# Side-chain swaps in a minibinder against an EthD domain protein

The target is an EthD domain-containing protein from Eurotiomycetes.

Target sequence: MVYRAVVMYPNEPDTTFDEAYYKEHHMALVEQIWGKYGIKGWSIQKYTNAMDGSPSKYLIACTLEWESAESLQNAVKDPETPKIFEDIPKFTNKQPITLAGDSI

Starting binder sequence: SREAESLVNKVFDFLEKHIGGDKEFMKKLKALRKKYKKLLKKYHHDPKKSMEAEREILAELYELVFESVDDPEAAQFVQNALFEFAKLAKAAQ

The predicted pose of the binder on its target:
Amino acid sequence: MVYRAVVMYPNEPDTTFDEAYYKEHHMALVEQIWGKYGIKGWSIQKYTNAMDGSPSKYLIACTLEWESAESLQNAVKDPETPKIFEDIPKFTNKQPITLAGDSI
Amino acid sequence: SREAESLVNKVFDFLEKHIGGDKEFMKKLKALRKKYKKLLKKYHHDPKKSMEAEREILAELYELVFESVDDPEAAQFVQNALFEFAKLAKAAQ
């Protein structure tokens, strides 16, 4: 059973987002700190428009797949985890929203 | 900076209000707040060391919340503060 966390970055008129840094440097940092806690995989999607043609509310979403909710909880407790959140302003000016839940 | 100090104090104020009923947490939180005030007094002449101290205090607040309580709202508040602090540090170059 896979536990999924989705990190979503808002798409607002003043949003900036450095995709290359995110994919290359930020995700490497995530793997370095959290990889030992049972990340099963991750994927990144970019959204430009909603299905009705309007601008999407979220620009980027990353789905992290964990072995369990406990795996995620152990990862966020790592003493190095603050470094992951401190890295965010290096690629975006927007605070992400995170959701997590079980597969149904 | 004054913005960084304001941010750190907002985190302490939120946690005191939000988790104030937990006696053991409050004891640790008050001790950490005393440590913060001593560090600010010690480094008031050195903006770089003051900012480093504030970063360290925010990291300790993060650890305290996750180790001492199971409170997702408190955890999110401190995570957001780490983000905002990093923005302030980037702007200061």

All structures and binding effects here are computed rather than measured, so they may be mistaken.

## Step 1: What does L82K do?

Result: The predicted effect is negative. In the parent sequence, the best binder so far, L82 on helix 4 rests against target P82, F85 and E86. Lysine leaves no reliable pose, plausibly because its charge suits this largely nonpolar patch poorly.

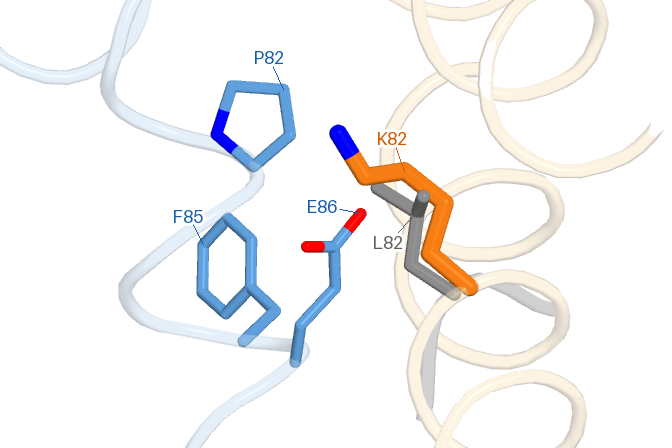
L82K overlaid on the earlier pose, with the old side chain gray, the new one orange, and target P82, F85 and E86 blue. Each close-up shows one of several predicted models, with close polar atoms joined by dashes; the description keeps to bonds found in a majority of the models.

## Step 2: How does L82A+E84R fare?

Result: It ranks lower, and its placement is uncertain. Alanine removes most of binder L82's packing surface, while arginine reverses a charge that only grazes target Q95. Either swap could be responsible.

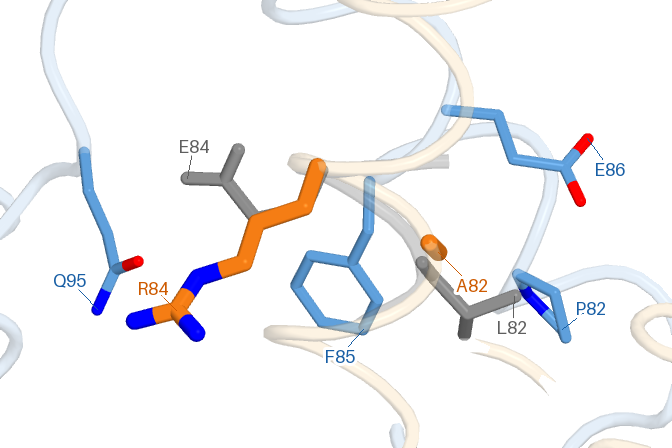
L82A+E84R with target P82, F85, E86 and Q95.

## Step 3: What about F83L+K90G?

Result: The pair is computed to be unfavorable. Binder F83 lies against target I88, P89, K94 and Q95, and binder K90 hydrogen-bonds to the P89 backbone. Shrinking both may sacrifice these contacts, though no dependable pose confirms it.

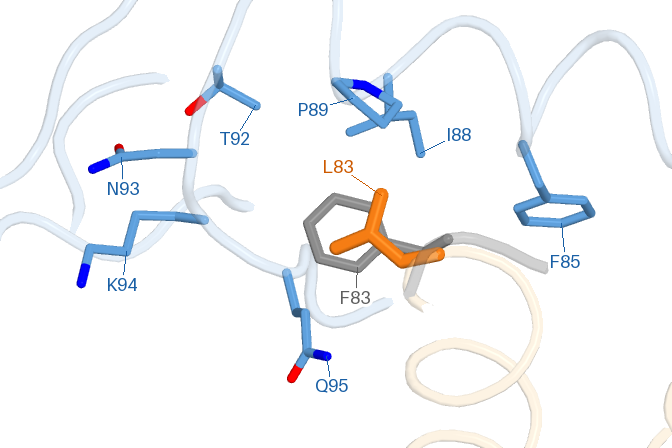
F83L amid target residues including I88, P89, K94 and Q95.

## Step 4: What happens with A86G?

Result: The modelled interface improves greatly, and A86G joins the parent sequence. On helix 4, alanine presses on target E86 and P89, whereas glycine hardly reaches them. Binder F85 now meets target E86, and binder L82 loses that contact. Glycine usually destabilizes a helix, but removing the methyl group may let this one settle more comfortably against the target.

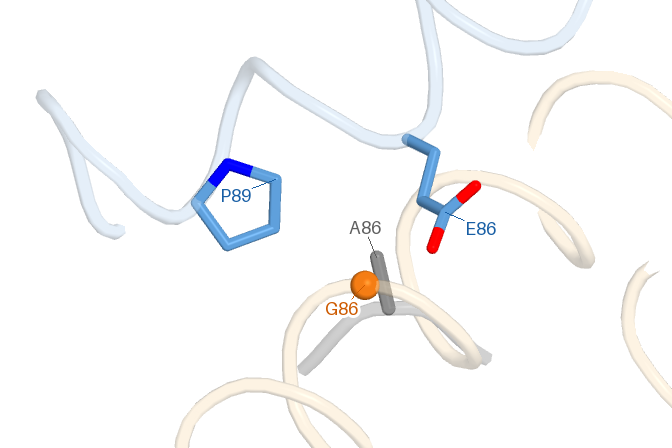
A86G beside target E86 and P89.

## Step 5: Where does L82S+F85D rank?

Result: Far lower, with no trustworthy pose. Binder L82 covers target P82 and F85, while binder F85 meets target E86. Serine probably gives up nonpolar packing, and aspartate may repel that glutamate.

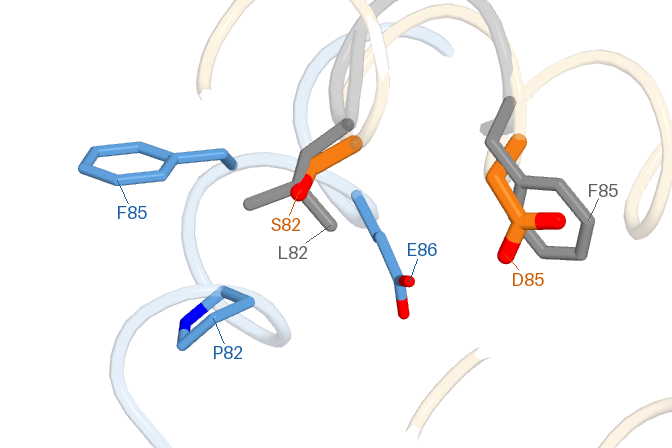
L82S+F85D with target P82, F85 and E86.

## Step 6: What does F85V do alone?

Result: The predicted effect is negative. Valine still touches target E86, and binder L82 regains contact there, but binder R55 stops packing against it. The larger ring may support a better arrangement around this glutamate.

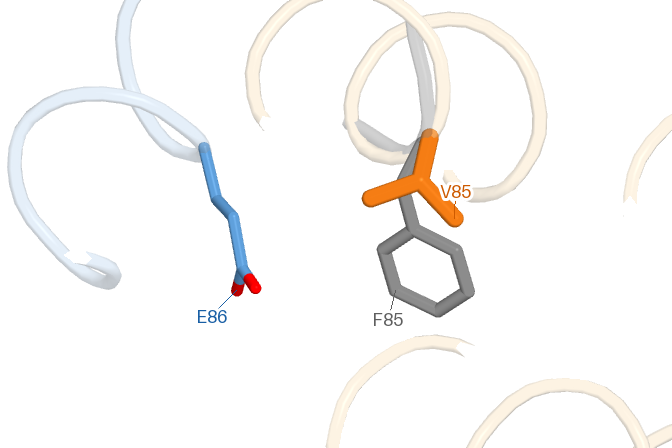
F85V next to target E86.

## Step 7: How does A59G+G86S compare?

Result: It ranks much lower and cannot be placed reliably. On helix 3, binder A59 loses the methyl group that meets target P82. Serine adds bulk facing target E86 and P89, where step 4 suggests space is tight.

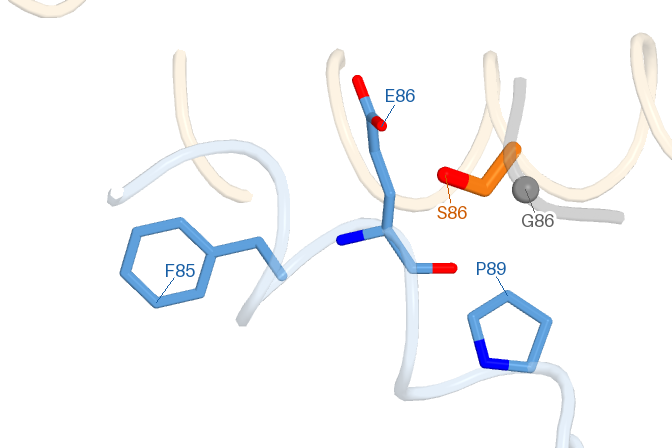
G86S with target F85, E86 and P89.

## Step 8: What comes of F83D+K90L?

Result: The modelled interface deteriorates sharply. Aspartate keeps contact with target I88 and P89 but loses K94 and Q95. Leucine trades a backbone hydrogen bond for packing against target P89 and K90. Elsewhere, binder E67 meets target K77, and binder R55 approaches the like-charged target K83. Replacing a broad ring with a charge is a plausible cost, though not isolated here.

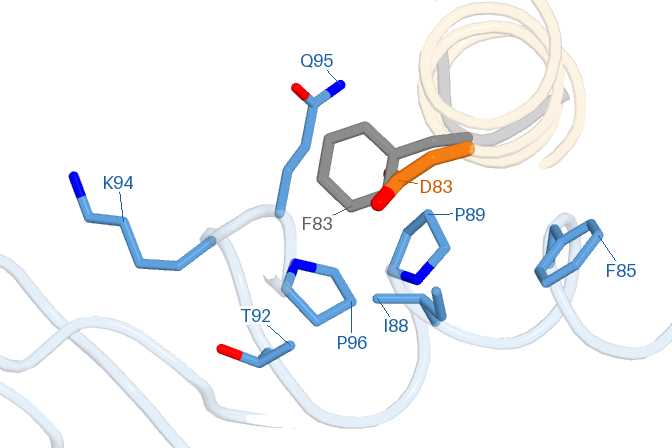
F83D among target residues including I88, P89, K94 and Q95.

## Step 9: What is the effect of Q79R+F85S?

Result: It is computed to be strongly unfavorable. Arginine preserves binder Q79's contact with target F85, but serine lets go of target E86, and binder R55 loses its packing there too. New contacts from binder E63 to target P79 and binder L82 to target E86 apparently cannot compensate.

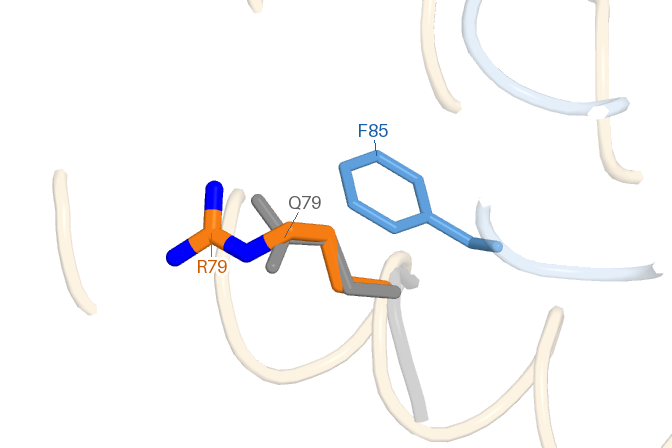
Q79R beside target F85.

## Step 10: How does Y62L fare?

Result: The predicted effect is strongly negative. From helix 3, binder Y62 spans target V76, T81, P82 and F85 and hydrogen-bonds to the V76 backbone. Leucine retains only P82 and F85, suggesting that tyrosine's reach, its hydroxyl or both matter.

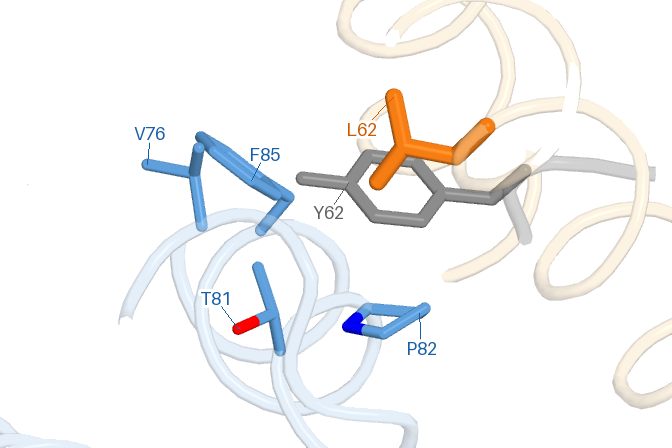
Y62L with target V76, T81, P82 and F85.

## Step 11: What happens with L82R+G86N?

Result: The variant ranks far lower, without a convincing pose. Arginine brings charge toward the nonpolar target P82 and F85, and asparagine may crowd target E86 and P89. Both readings fit the earlier swaps at these positions.

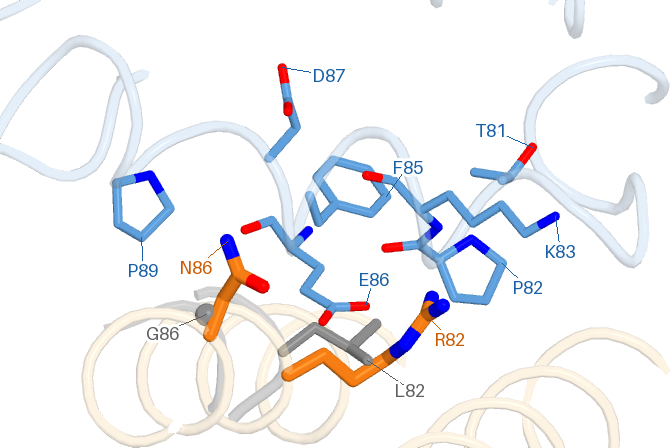
L82R+G86N overlaid on the earlier pose, near target P82, F85, E86 and P89.

## Step 12: What does R55Y+F83I change?

Result: The modelled interface deteriorates greatly, and the binder sits differently. Binder R55's salt bridge to target E86 disappears, with tyrosine instead meeting target T81 and P82 and hydrogen-bonding to the V76 backbone. Isoleucine touches target F85, I88 and P96, keeping only I88 from the ring's old partners.

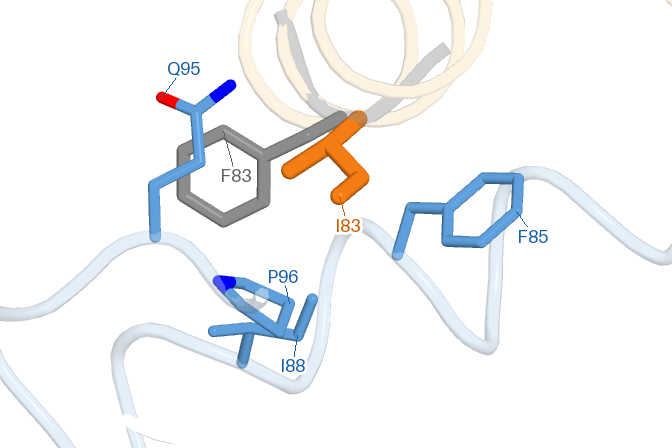
F83I with target F85, I88, Q95 and P96, the old binder overlaid on the new pose.

## Step 13: And Y62I+F83L?

Result: This pair is computed to be highly unfavorable. The binder rings facing target V76 and P82 on one side, and I88 and P89 on the other, become smaller aliphatic groups. No clear pose emerges, suggesting that hydrophobicity alone is insufficient.

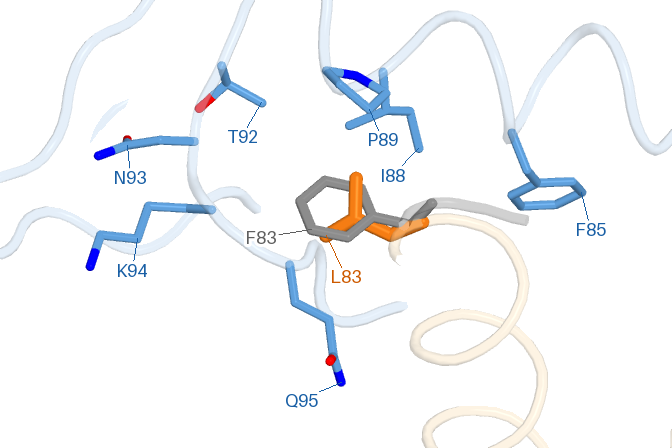
F83L near target I88, P89, K94 and Q95.

## Step 14: Where does Y62V+Q79L land?

Result: It ranks far below the parent sequence. Valine merely brushes target V76, losing tyrosine's hydrogen bond and broad packing. Leucine maintains contact with target F85, and binder K90 gains packing against target P89. Given step 10, the missing tyrosine is the likelier cause.

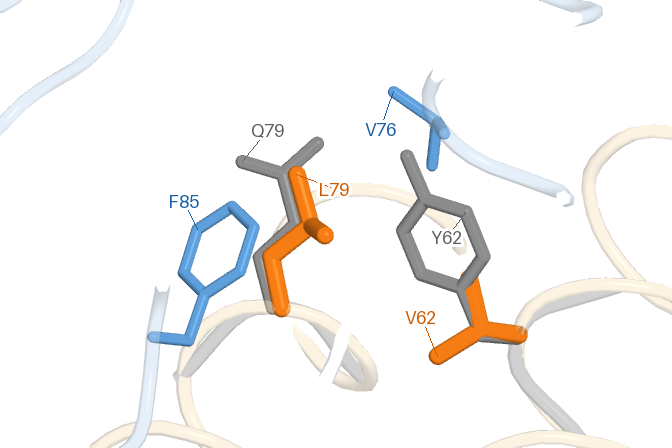
Y62V+Q79L with target V76 and F85, the old binder overlaid on the new pose.

## Step 15: What does R55A+K90A do?

Result: Its predicted effect is negative. The alanines give up the salt bridge to target E86 and the hydrogen bond to target P89, although binder L82 regains contact with E86. The two losses cannot be weighed separately.

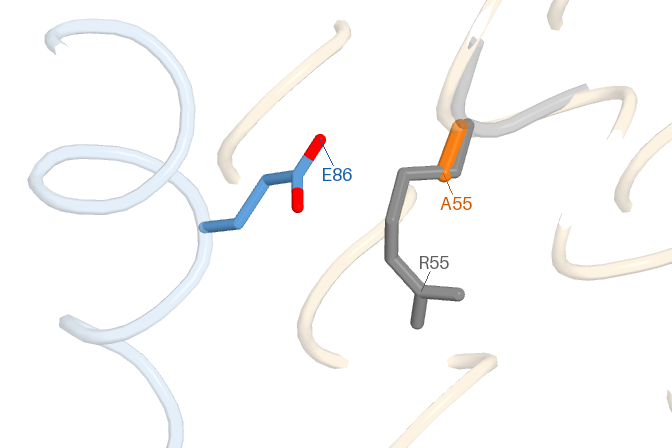
R55A beside target E86.

## Step 16: How does E63T+K90L compare?

Result: It ranks higher, and both swaps enter the parent sequence. Threonine, like the glutamate before it, only skims target P79. Leucine gives up the hydrogen bond to target P89 and rests against target K90. Replacing a positive charge near that lysine with a nonpolar group may help, but threonine could also contribute.

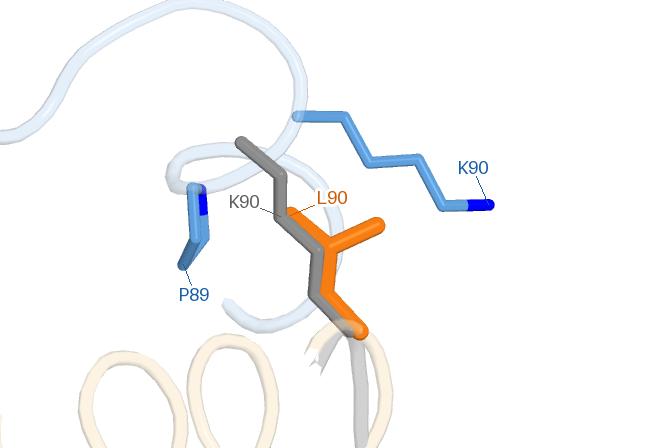
K90L with target P89 and K90.

## Step 17: What follows from F83S+F85V?

Result: The modelled interface deteriorates severely. Serine hydrogen-bonds to target Q95 but loses the ring's broad packing, and valine makes no lasting target contact. Binder L82 and L90 pick up target E86 and P89, respectively, seemingly too little to replace the aromatic surfaces.

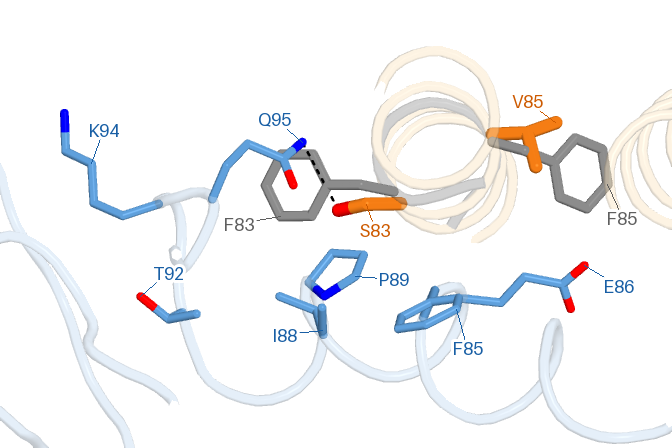
F83S+F85V among target residues including E86, I88, P89 and Q95.

## Step 18: What about R55Y+F66D?

Result: The predicted effect is strongly negative. Tyrosine lies against target P82 and E86 and hydrogen-bonds to the target K83 backbone, but cannot form the salt bridge. Aspartate scarcely reaches target V76 and K77, probably a poor substitute for binder F66's nonpolar contact with V76.

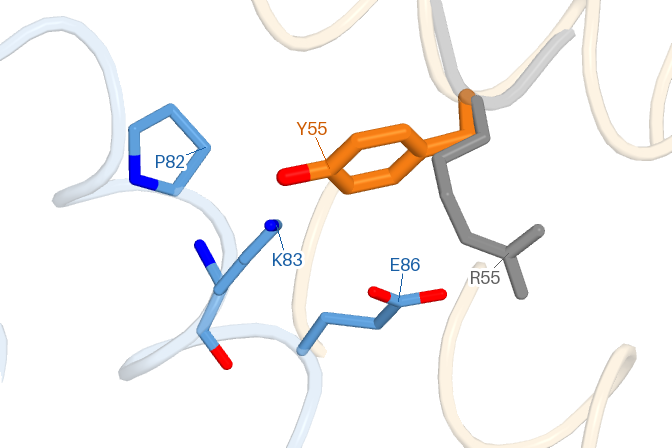
R55Y with target P82, K83 and E86.

## Step 19: What does F66M+E67Q do?

Result: The pair is computed to be favorable and joins the parent sequence. On helix 3, methionine touches target V76 and K77, where phenylalanine meets only V76. Binder E67 hardly reaches K77, while glutamine hydrogen-bonds to its backbone. Methionine's flexibility and glutamine's amide may both help, but neither is tested alone.

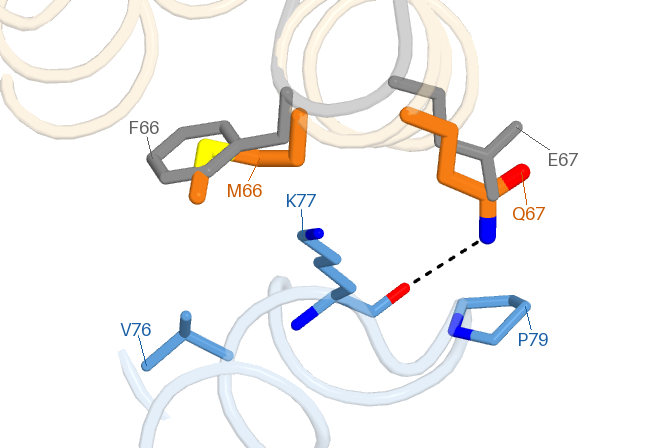
F66M+E67Q with target V76, K77 and P79.

## What does this target want from a binder?

The best design of the series carries E63T+F66M+E67Q+A86G+K90L. It ranks far higher than the start, with a confidently predicted interface.

Final sequence: SREAESLVNKVFDFLEKHIGGDKEFMKKLKALRKKYKKLLKKYHHDPKKSMEAEREILAELYTLVMQSVDDPEAAQFVQNALFEFGKLALAAQ

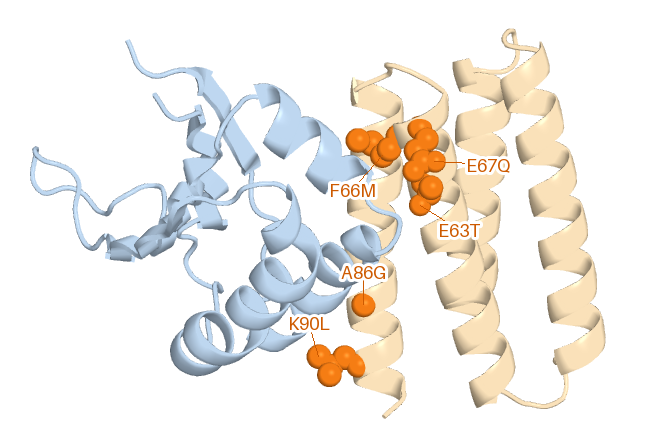
The final complex, with the target pale blue, the binder pale orange and side chains that differ from the start as orange spheres.

The predictions favor an aromatic and nonpolar core on binder helices 3 and 4. Tyrosine at 62 covers target T81, P82 and F85 and bonds to the V76 backbone. Leucine at 82 shares target P82 and F85, while phenylalanine at 83 spans target I88, P89, K94 and Q95.

Around target E86, they favor binder R55 for a salt bridge, binder F85 for packing and glycine at binder position 86, apparently for room. At the edges, binder M66 with Q67, and T63 with L90, are supported only as pairs.

The modelled results argue against shrinking the rings at binder positions 62, 83 and 85, putting small or charged residues at 82, adding a side chain at 86, or giving up the arginine at 55, although the evidence for 55 and 83 comes entirely from combined swaps.